An exposed strand edge beside a largely nonpolar helix face poses two chemical problems for a binder. The strand offers backbone groups that need precisely aligned hydrogen-bond partners, while the helix offers hydrocarbon to bury, interrupted by a charged arginine. This was the site on the target, a ubiquitin-like protease family profile domain-containing protein from Bradyrhizobium, and the binder was a 63-residue minibinder.

Target sequence: MADFLFLPVNDASATDLNRRGSHWSFLLVDRRVRGRLVAYHYDSVLGYNDRFAATIAERVGANLQDAPISQQRNEYDCGVFVVDGTRALVSRLAAGPQPDLNLRNLVVDRRAL

Starting binder sequence: MSVVERFNRVLDKILASGKYELLAIAVIPEDPPIFYIYVKRLSTGEIFAIKISKDGVRWYKLN

Here is the predicted structure of the unmutated complex.
């Protein structure tokens, strides 16, 4: 039984097939307390994917929360923040039952893509 | 190799290949942990669960 679920969030998840610009963020869904699911939204461009994250959180029955993550300085590194953020959280989850979910100090490596 | 190292290696390979769409990652925080990476093969639409555990890496076709 998976206690934690990482879900990509993309602003092109709407039915508008003409949308070309993409921004990726991600949710970490903590499922450890049955009936009280929390979805932590990590967005390296603060606020950008909020409504798309809210839609996913509603569908999975989780309470949405913004979570701290370092902010990207360009328009194209969001995928790097998703991958490196996911790896950091995976490593913390593997290390113990009380992971630090704060990514405000995340340092990204473009080679991760 | 630790299970976390194995997970990172598989994720790197999948992303670098360009052949798959990442759908989800599930974590079972046991000791050692178990990871699932869910992907869609873009060329076929096939959906796989990739299990990463102390026993290695195993692909399961879901559709």
């Amino acid at each position: 039984m998976a206690d934690f679920l990482f879900l990509p969030v993309n602003d092109a998840s709407a039915t508008d097939l003409n949308r070309r610009g993409s921004h990726w963020s991600f949710l970490l869904v903590d499922r450890r307390v049955r009936g009280r699911l929390v979805a932590y939204h990590y967005d390296s461009v603060l606020g950008y994917n909020d409504r798309f994250a809210a839609t996913i959180a509603e569908r999975v029955g989780a309470n949405l929360q913004d979570a701290p993550i370092s902010q990207q300085r360009n328009e194209y590194d969001c995928g790097v923040f998703v991958v490196d953020g996911t790896r950091a959280l995976v490593s913390r989850l593997a290390a113990g039952p009380q992971p630090d979910l704060n990514l405000r100090n995340l340092v990204v490596d473009r080679r991760a893509l | 190799m630790s299970v976390v190292e194995r997970f990172n290696r598989v994720l790197d390979k999948i992303l670098a290949s360009g052949k798959y769409e990442l759908l989800a990652i599930a974590v079972i925080p046991e000791d050692p942990p178990i990871f699932y990476i869910y992907v869609k093969r873009l060329s076929t639409g096939e959906i796989f669960a990739i299990k990463i555990s102390k026993d290695g890496v195993r692909w399961y076709k879901l559709n």

All structures and binding outcomes here came from prediction, not measurement.

In the starting model, the binder's first strand paired with the target's strand at D3, F4 and F6. The binder's first helix lay against target helix residues V83, R87 and V90. Each trial made one edit to the parent, meaning the best design so far.

## Trial 1: N8D

In the starting design, N8D was predicted to be unfavorable to binding. N8, on the binder's first helix, had rested against target R87. With aspartate there, the complex could not be modelled with confidence, so no new contacts could be read. An acid beside an arginine looks attractive on paper, but a carboxylate is costly to strip of water, and it may have lacked the geometry to repay that cost.

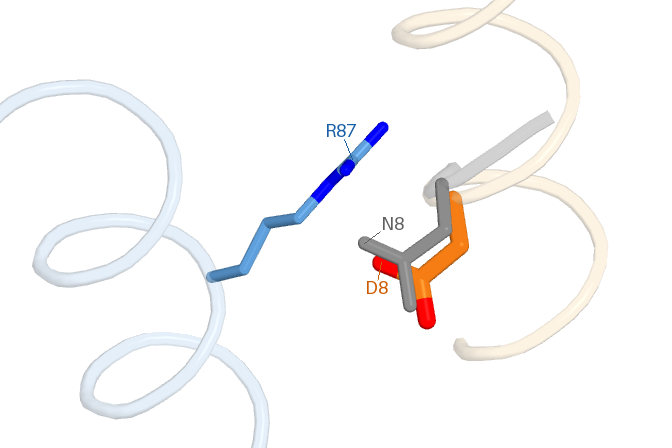
The N8D edit near target R87, with the old side chain in gray, the new one in orange and target residues in blue. Here and below, any dashes link polar atoms that lie close in one sampled model; the text counts only contacts that most of the models share.

## Trial 2: I25M

I25M was flagged as a possible loss of predicted affinity. I25, in the binder's first strand, had hydrogen-bonded backbone to backbone with target F6 and also leaned on that residue. The methionine variant gave no reliable binding arrangement. Isoleucine branches at its beta carbon and favors strand geometry, so the more flexible methionine may have supported the pairing less well.

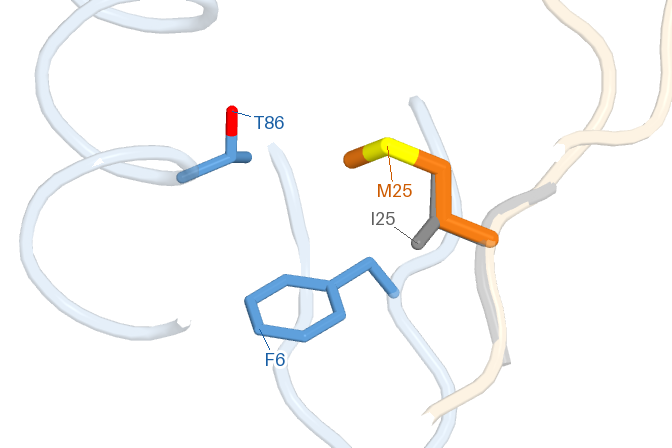
The I25M edit with target F6 and T86.

## Trial 3: K13R

The K13R variant was expected to bind about as strongly as the parent. Neither lysine nor arginine at this position in the binder's helix kept a lasting contact with the target. The edit preserved the positive charge and apparently left the interface alone.

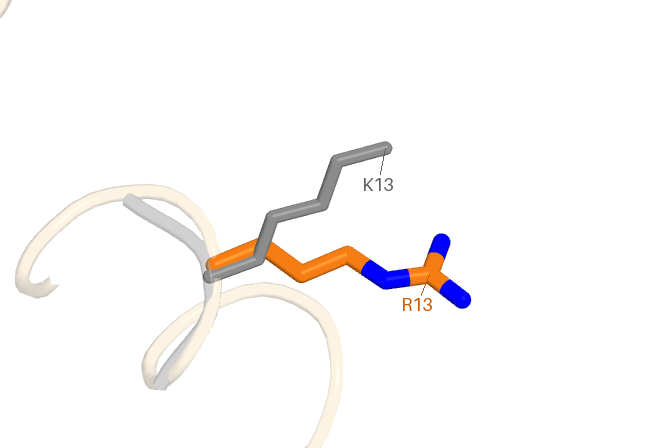
The K13R edit, with no target residue close enough to be drawn.

## Trial 4: L11W

L11W looked neutral for computed binding. L11, in the binder's helix, had only grazed target R87, whereas the larger tryptophan lay against target V83 and T86. Elsewhere, contact with target F4 passed from binder P29 to binder V27. The added aromatic surface brought no clear benefit, a reminder that new contacts need not improve a design, and leucine stayed.

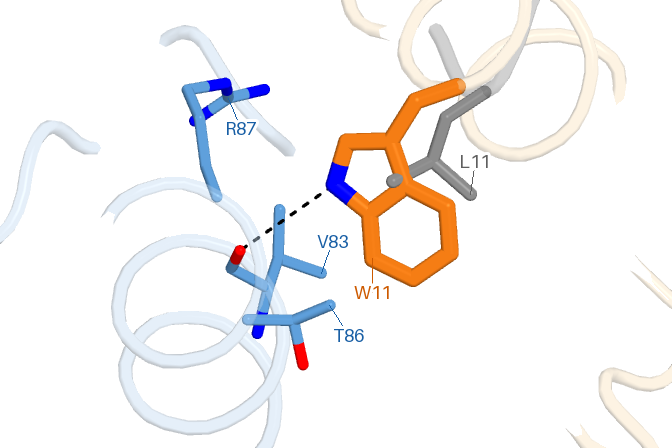
The L11W edit with target V83, T86 and R87.

## Trial 5: L22V

Placed in the parent, L22V seemed inconsequential for predicted binding. Both leucine and the shorter valine, in the binder's first strand, merely brushed target P8. So marginal a contact probably left little to gain or lose, and the parent was kept.

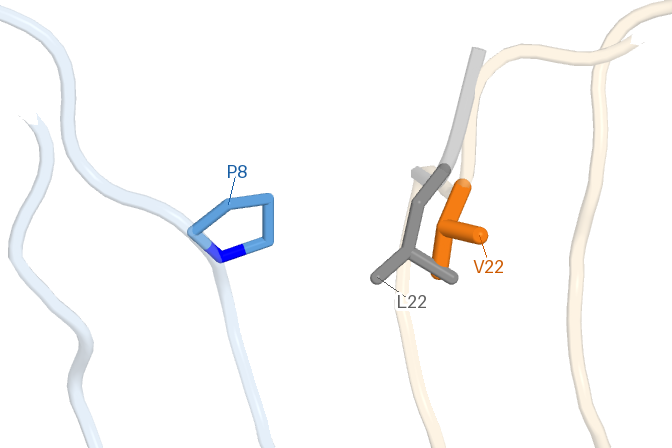
The L22V edit with target P8.

## Trial 6: D12S

D12S registered as a possible gain in predicted affinity. D12, on the binder's helix, had formed a salt bridge with target R87, and serine replaced it with a hydrogen bond. Binder V27 also lost its contact with target L93. A small neutral hydroxyl may have engaged the arginine at a lower desolvation cost than the carboxylate, since exposed salt bridges often contribute little. D12S was carried forward into the new parent.

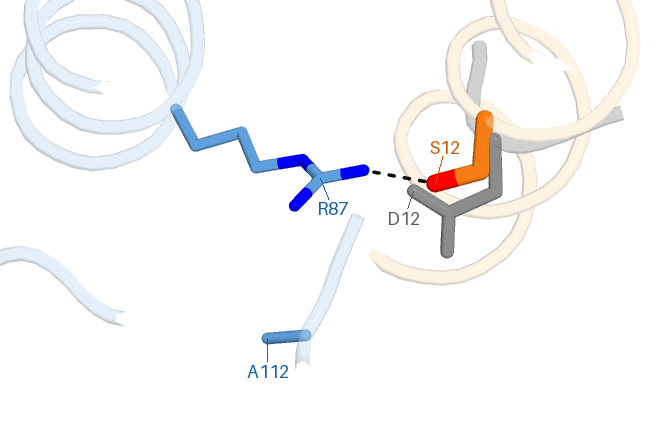
The D12S edit with target R87 and A112.

## Trial 7: L15M

The L15M variant was predicted to bind less strongly. Binder helix residue L15 had sat against target V83, and methionine did the same, so the contacts did not explain the loss. One possibility is that branched leucine fitted this nonpolar patch with less freedom to give up on binding.

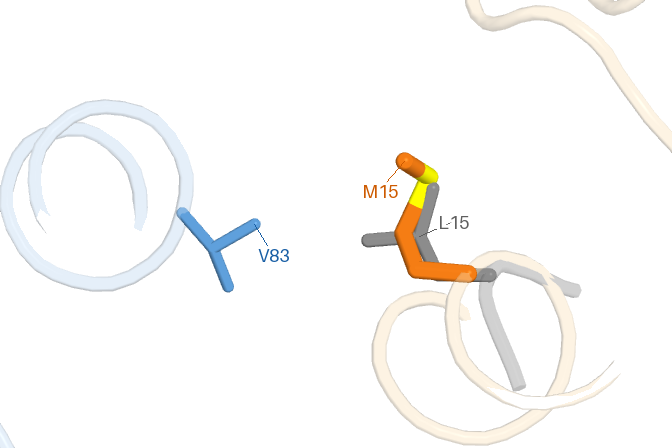
The L15M edit with target V83.

## Trial 8: I28K

I28K appeared to help modelled binding greatly. I28, late in the binder's first strand, had touched target A2. Lysine kept that contact, and neighboring binder V27 regained target L93. Lysine's methylene chain can cover nonpolar surface while its charged tip stays in water, which may suit a position beside the target's N-terminus. No salt bridge appeared, however, and the modest contact changes did not fully account for so large a gain. I28K joined D12S in the parent.

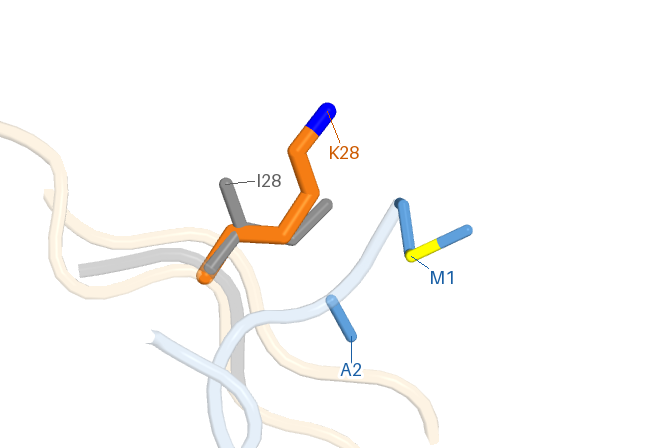
The I28K edit with target M1 and A2.

## Trial 9: I25M in the updated parent

With S12 and K28 in place, I25M was computed to be strongly unfavorable to binding. This time the complex could be interpreted. Methionine kept isoleucine's backbone pairing and side-chain contact with target F6 and also reached target T86, while binder L22 lost contact with target P8. The longer side chain may have fitted poorly between the target's strand and helix. Methionine had now fared worse than isoleucine in both backgrounds.

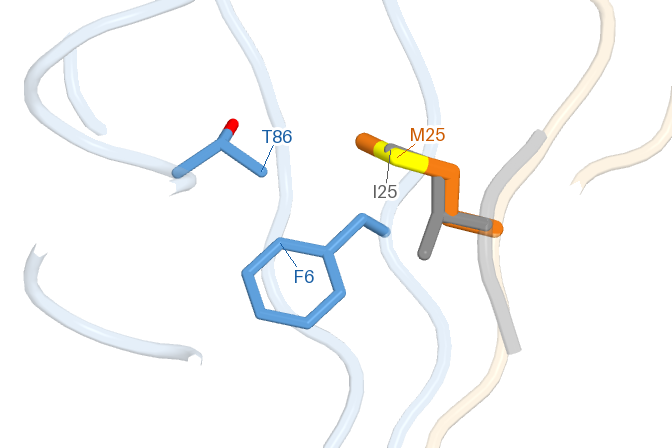
The I25M edit in the updated parent, with target F6 and T86.

## Trial 10: V27I

V27I pointed to a possible drop in predicted affinity. V27, in the binder's first strand, had made backbone hydrogen bonds with target D3 and F4 while its side chain met target F6 and L93. Isoleucine retained all of this except the L93 contact. That loss alone was an incomplete explanation, because D12S had improved the design despite it. Both side chains are beta-branched, so the extra carbon may simply have been awkward in a closely fitted space.

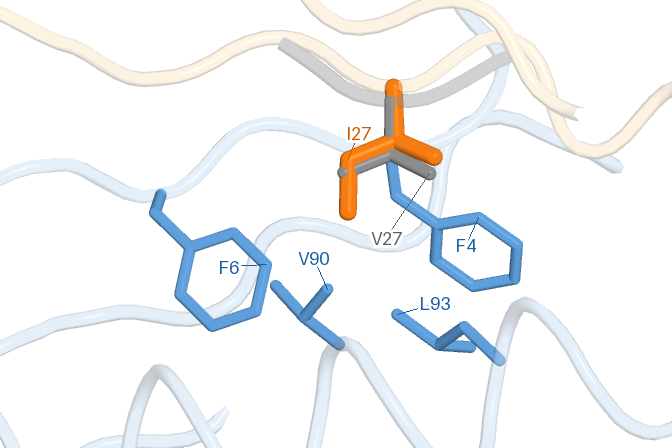
The V27I edit with target F4, F6, V90 and L93.

## Trial 11: I25Y

The I25Y variant was expected to bind far less strongly. Where isoleucine had paired with and rested on target F6, tyrosine left no trustworthy model of the complex. Its bulky ring may have been hard to accommodate beside the paired strands. Together with the methionine results, this suggested a need for a compact, beta-branched side chain at binder position 25.

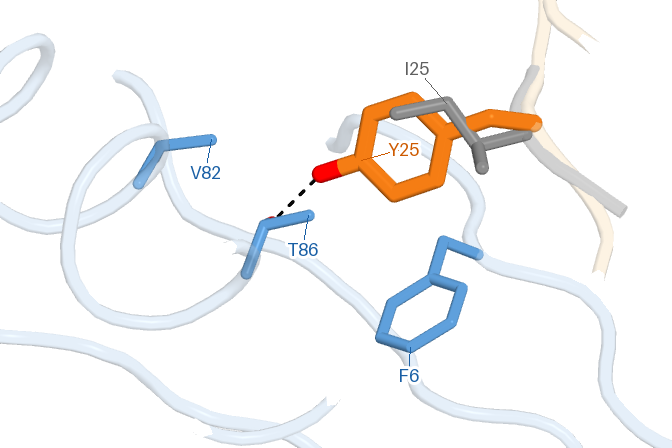
The I25Y edit with target F6, V82 and T86.

## Trial 12: L23G

L23G made little difference to predicted binding. L23, in the binder's first strand, had lightly touched target L7 and P8. Glycine kept only the faint P8 contact, and binder L22 no longer rested on P8. That a whole side chain could go suggested that this end of the strand contributed little. The parent kept leucine.

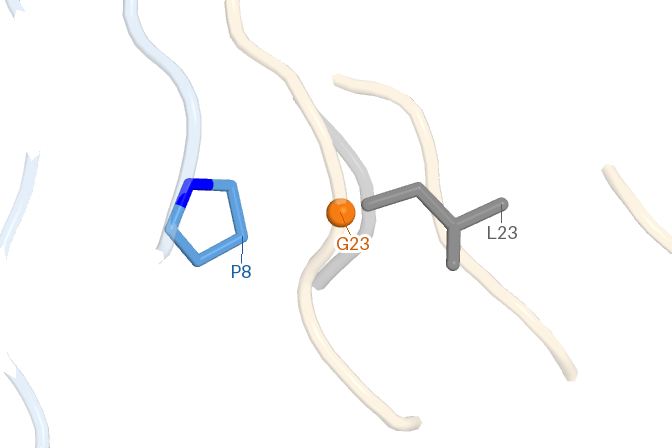
The L23G edit with target P8.

## Trial 13: P29Q

In the parent, P29Q appeared favorable to modelled binding. P29, in the loop after the binder's first strand, had lain against target D3 and F4. Glutamine kept those contacts, hydrogen-bonded to D3 through its own backbone, and used its side chain to bond to the backbone of target L93 and G96. Binder K28 meanwhile lost contact with target A2.

Proline has no backbone NH to donate, so the edit supplied both a backbone donor and a polar side chain. This trial alone could not separate their contributions. P29Q was carried forward.

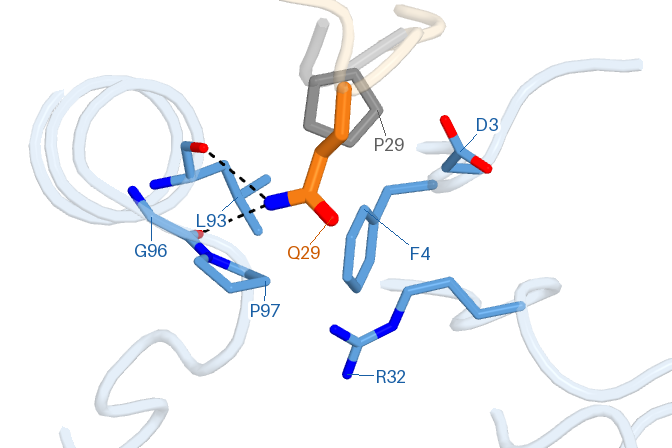
The P29Q edit with target D3, F4, R32, L93, G96 and P97.

## Trial 14: Q29I

Q29I came out as a likely neutral change in predicted affinity. Isoleucine in this binder loop kept the backbone hydrogen bond to target D3 and the contacts with D3 and F4. It exchanged glutamine's hydrogen bonds to target L93 and G96 for a nonpolar contact with L93. Either those bonds mattered little or the new contact compensated for them. Glutamine remained in the parent.

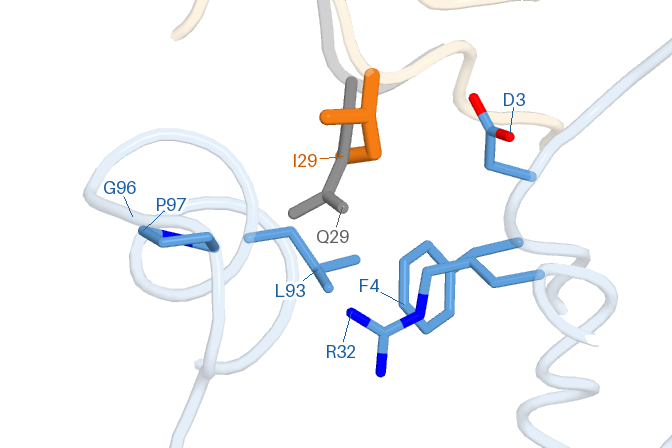
The Q29I edit with target D3, F4, R32, L93, G96 and P97.

## Trial 15: F7Y

The F7Y variant was predicted to bind more weakly. F7, on the binder's helix, had covered target V90, and tyrosine did too, so the contacts offered no clear cause. The added hydroxyl may have sat in nonpolar surroundings without a partner to replace water.

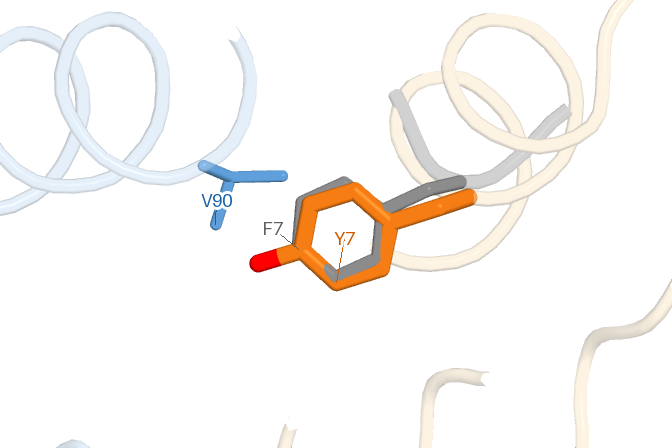
The F7Y edit with target V90.

## Trial 16: Q29V

Q29V seemed to leave computed binding about the same. Valine in the binder's loop retained the backbone hydrogen bond to target D3 and still lay against D3 and F4. It lacked both glutamine's side-chain bonds and isoleucine's contact with target L93. The earlier gain therefore probably came from replacing proline and freeing a backbone donor, a feature shared by glutamine, isoleucine and valine. The parent was unchanged.

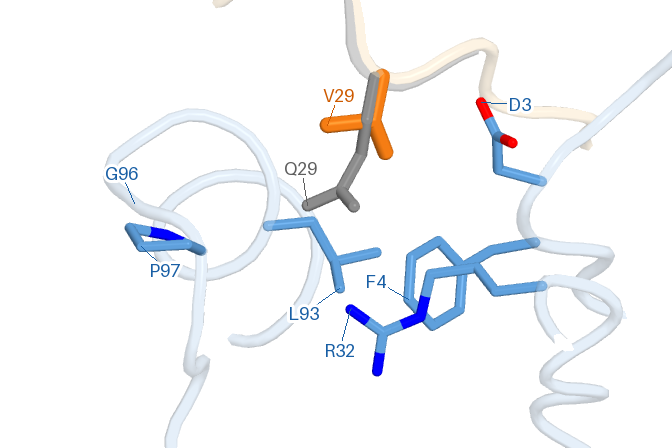
The Q29V edit with target D3, F4, R32, L93, G96 and P97.

## The resulting design

The best design overall carried D12S, I28K and P29Q. It was predicted to bind far better than the starting design, with a confidently modelled interface in which binder K28 now rested against target M1.

Final binder sequence: MSVVERFNRVLSKILASGKYELLAIAVKQEDPPIFYIYVKRLSTGEIFAIKISKDGVRWYKLN

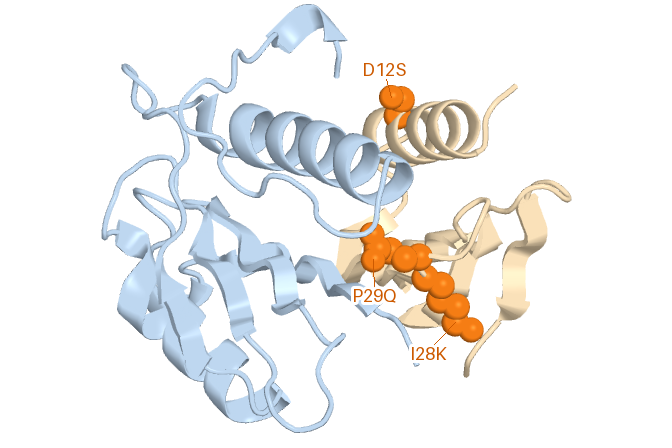
The whole final complex, with the target in pale blue, the binder in pale orange and the side chains that differ from the start as orange spheres.

## What this target wants

The predictions favored a binder strand paired with target D3, F4 and F6, carrying compact, beta-branched side chains: isoleucine at binder position 25 and valine at 27. Methionine or tyrosine at 25 and isoleucine at 27 were changes to avoid. Lysine was much preferred to isoleucine at binder position 28. At 29, a backbone able to hydrogen-bond to target D3 seemed to matter more than the side chain, which argued against proline.

Against the target's helix, the models favored nonpolar binder F7 on V90 and L15 on V83 over tyrosine and methionine, respectively. Binder F35 and P33 also covered target V90 and A94, but were never varied. Binder positions 11, 13, 22 and 23 tolerated the edits tried. Beside target R87, the predictions favored neutral polar side chains, binder N8 and S12, over aspartate at either position, even where it could form a salt bridge.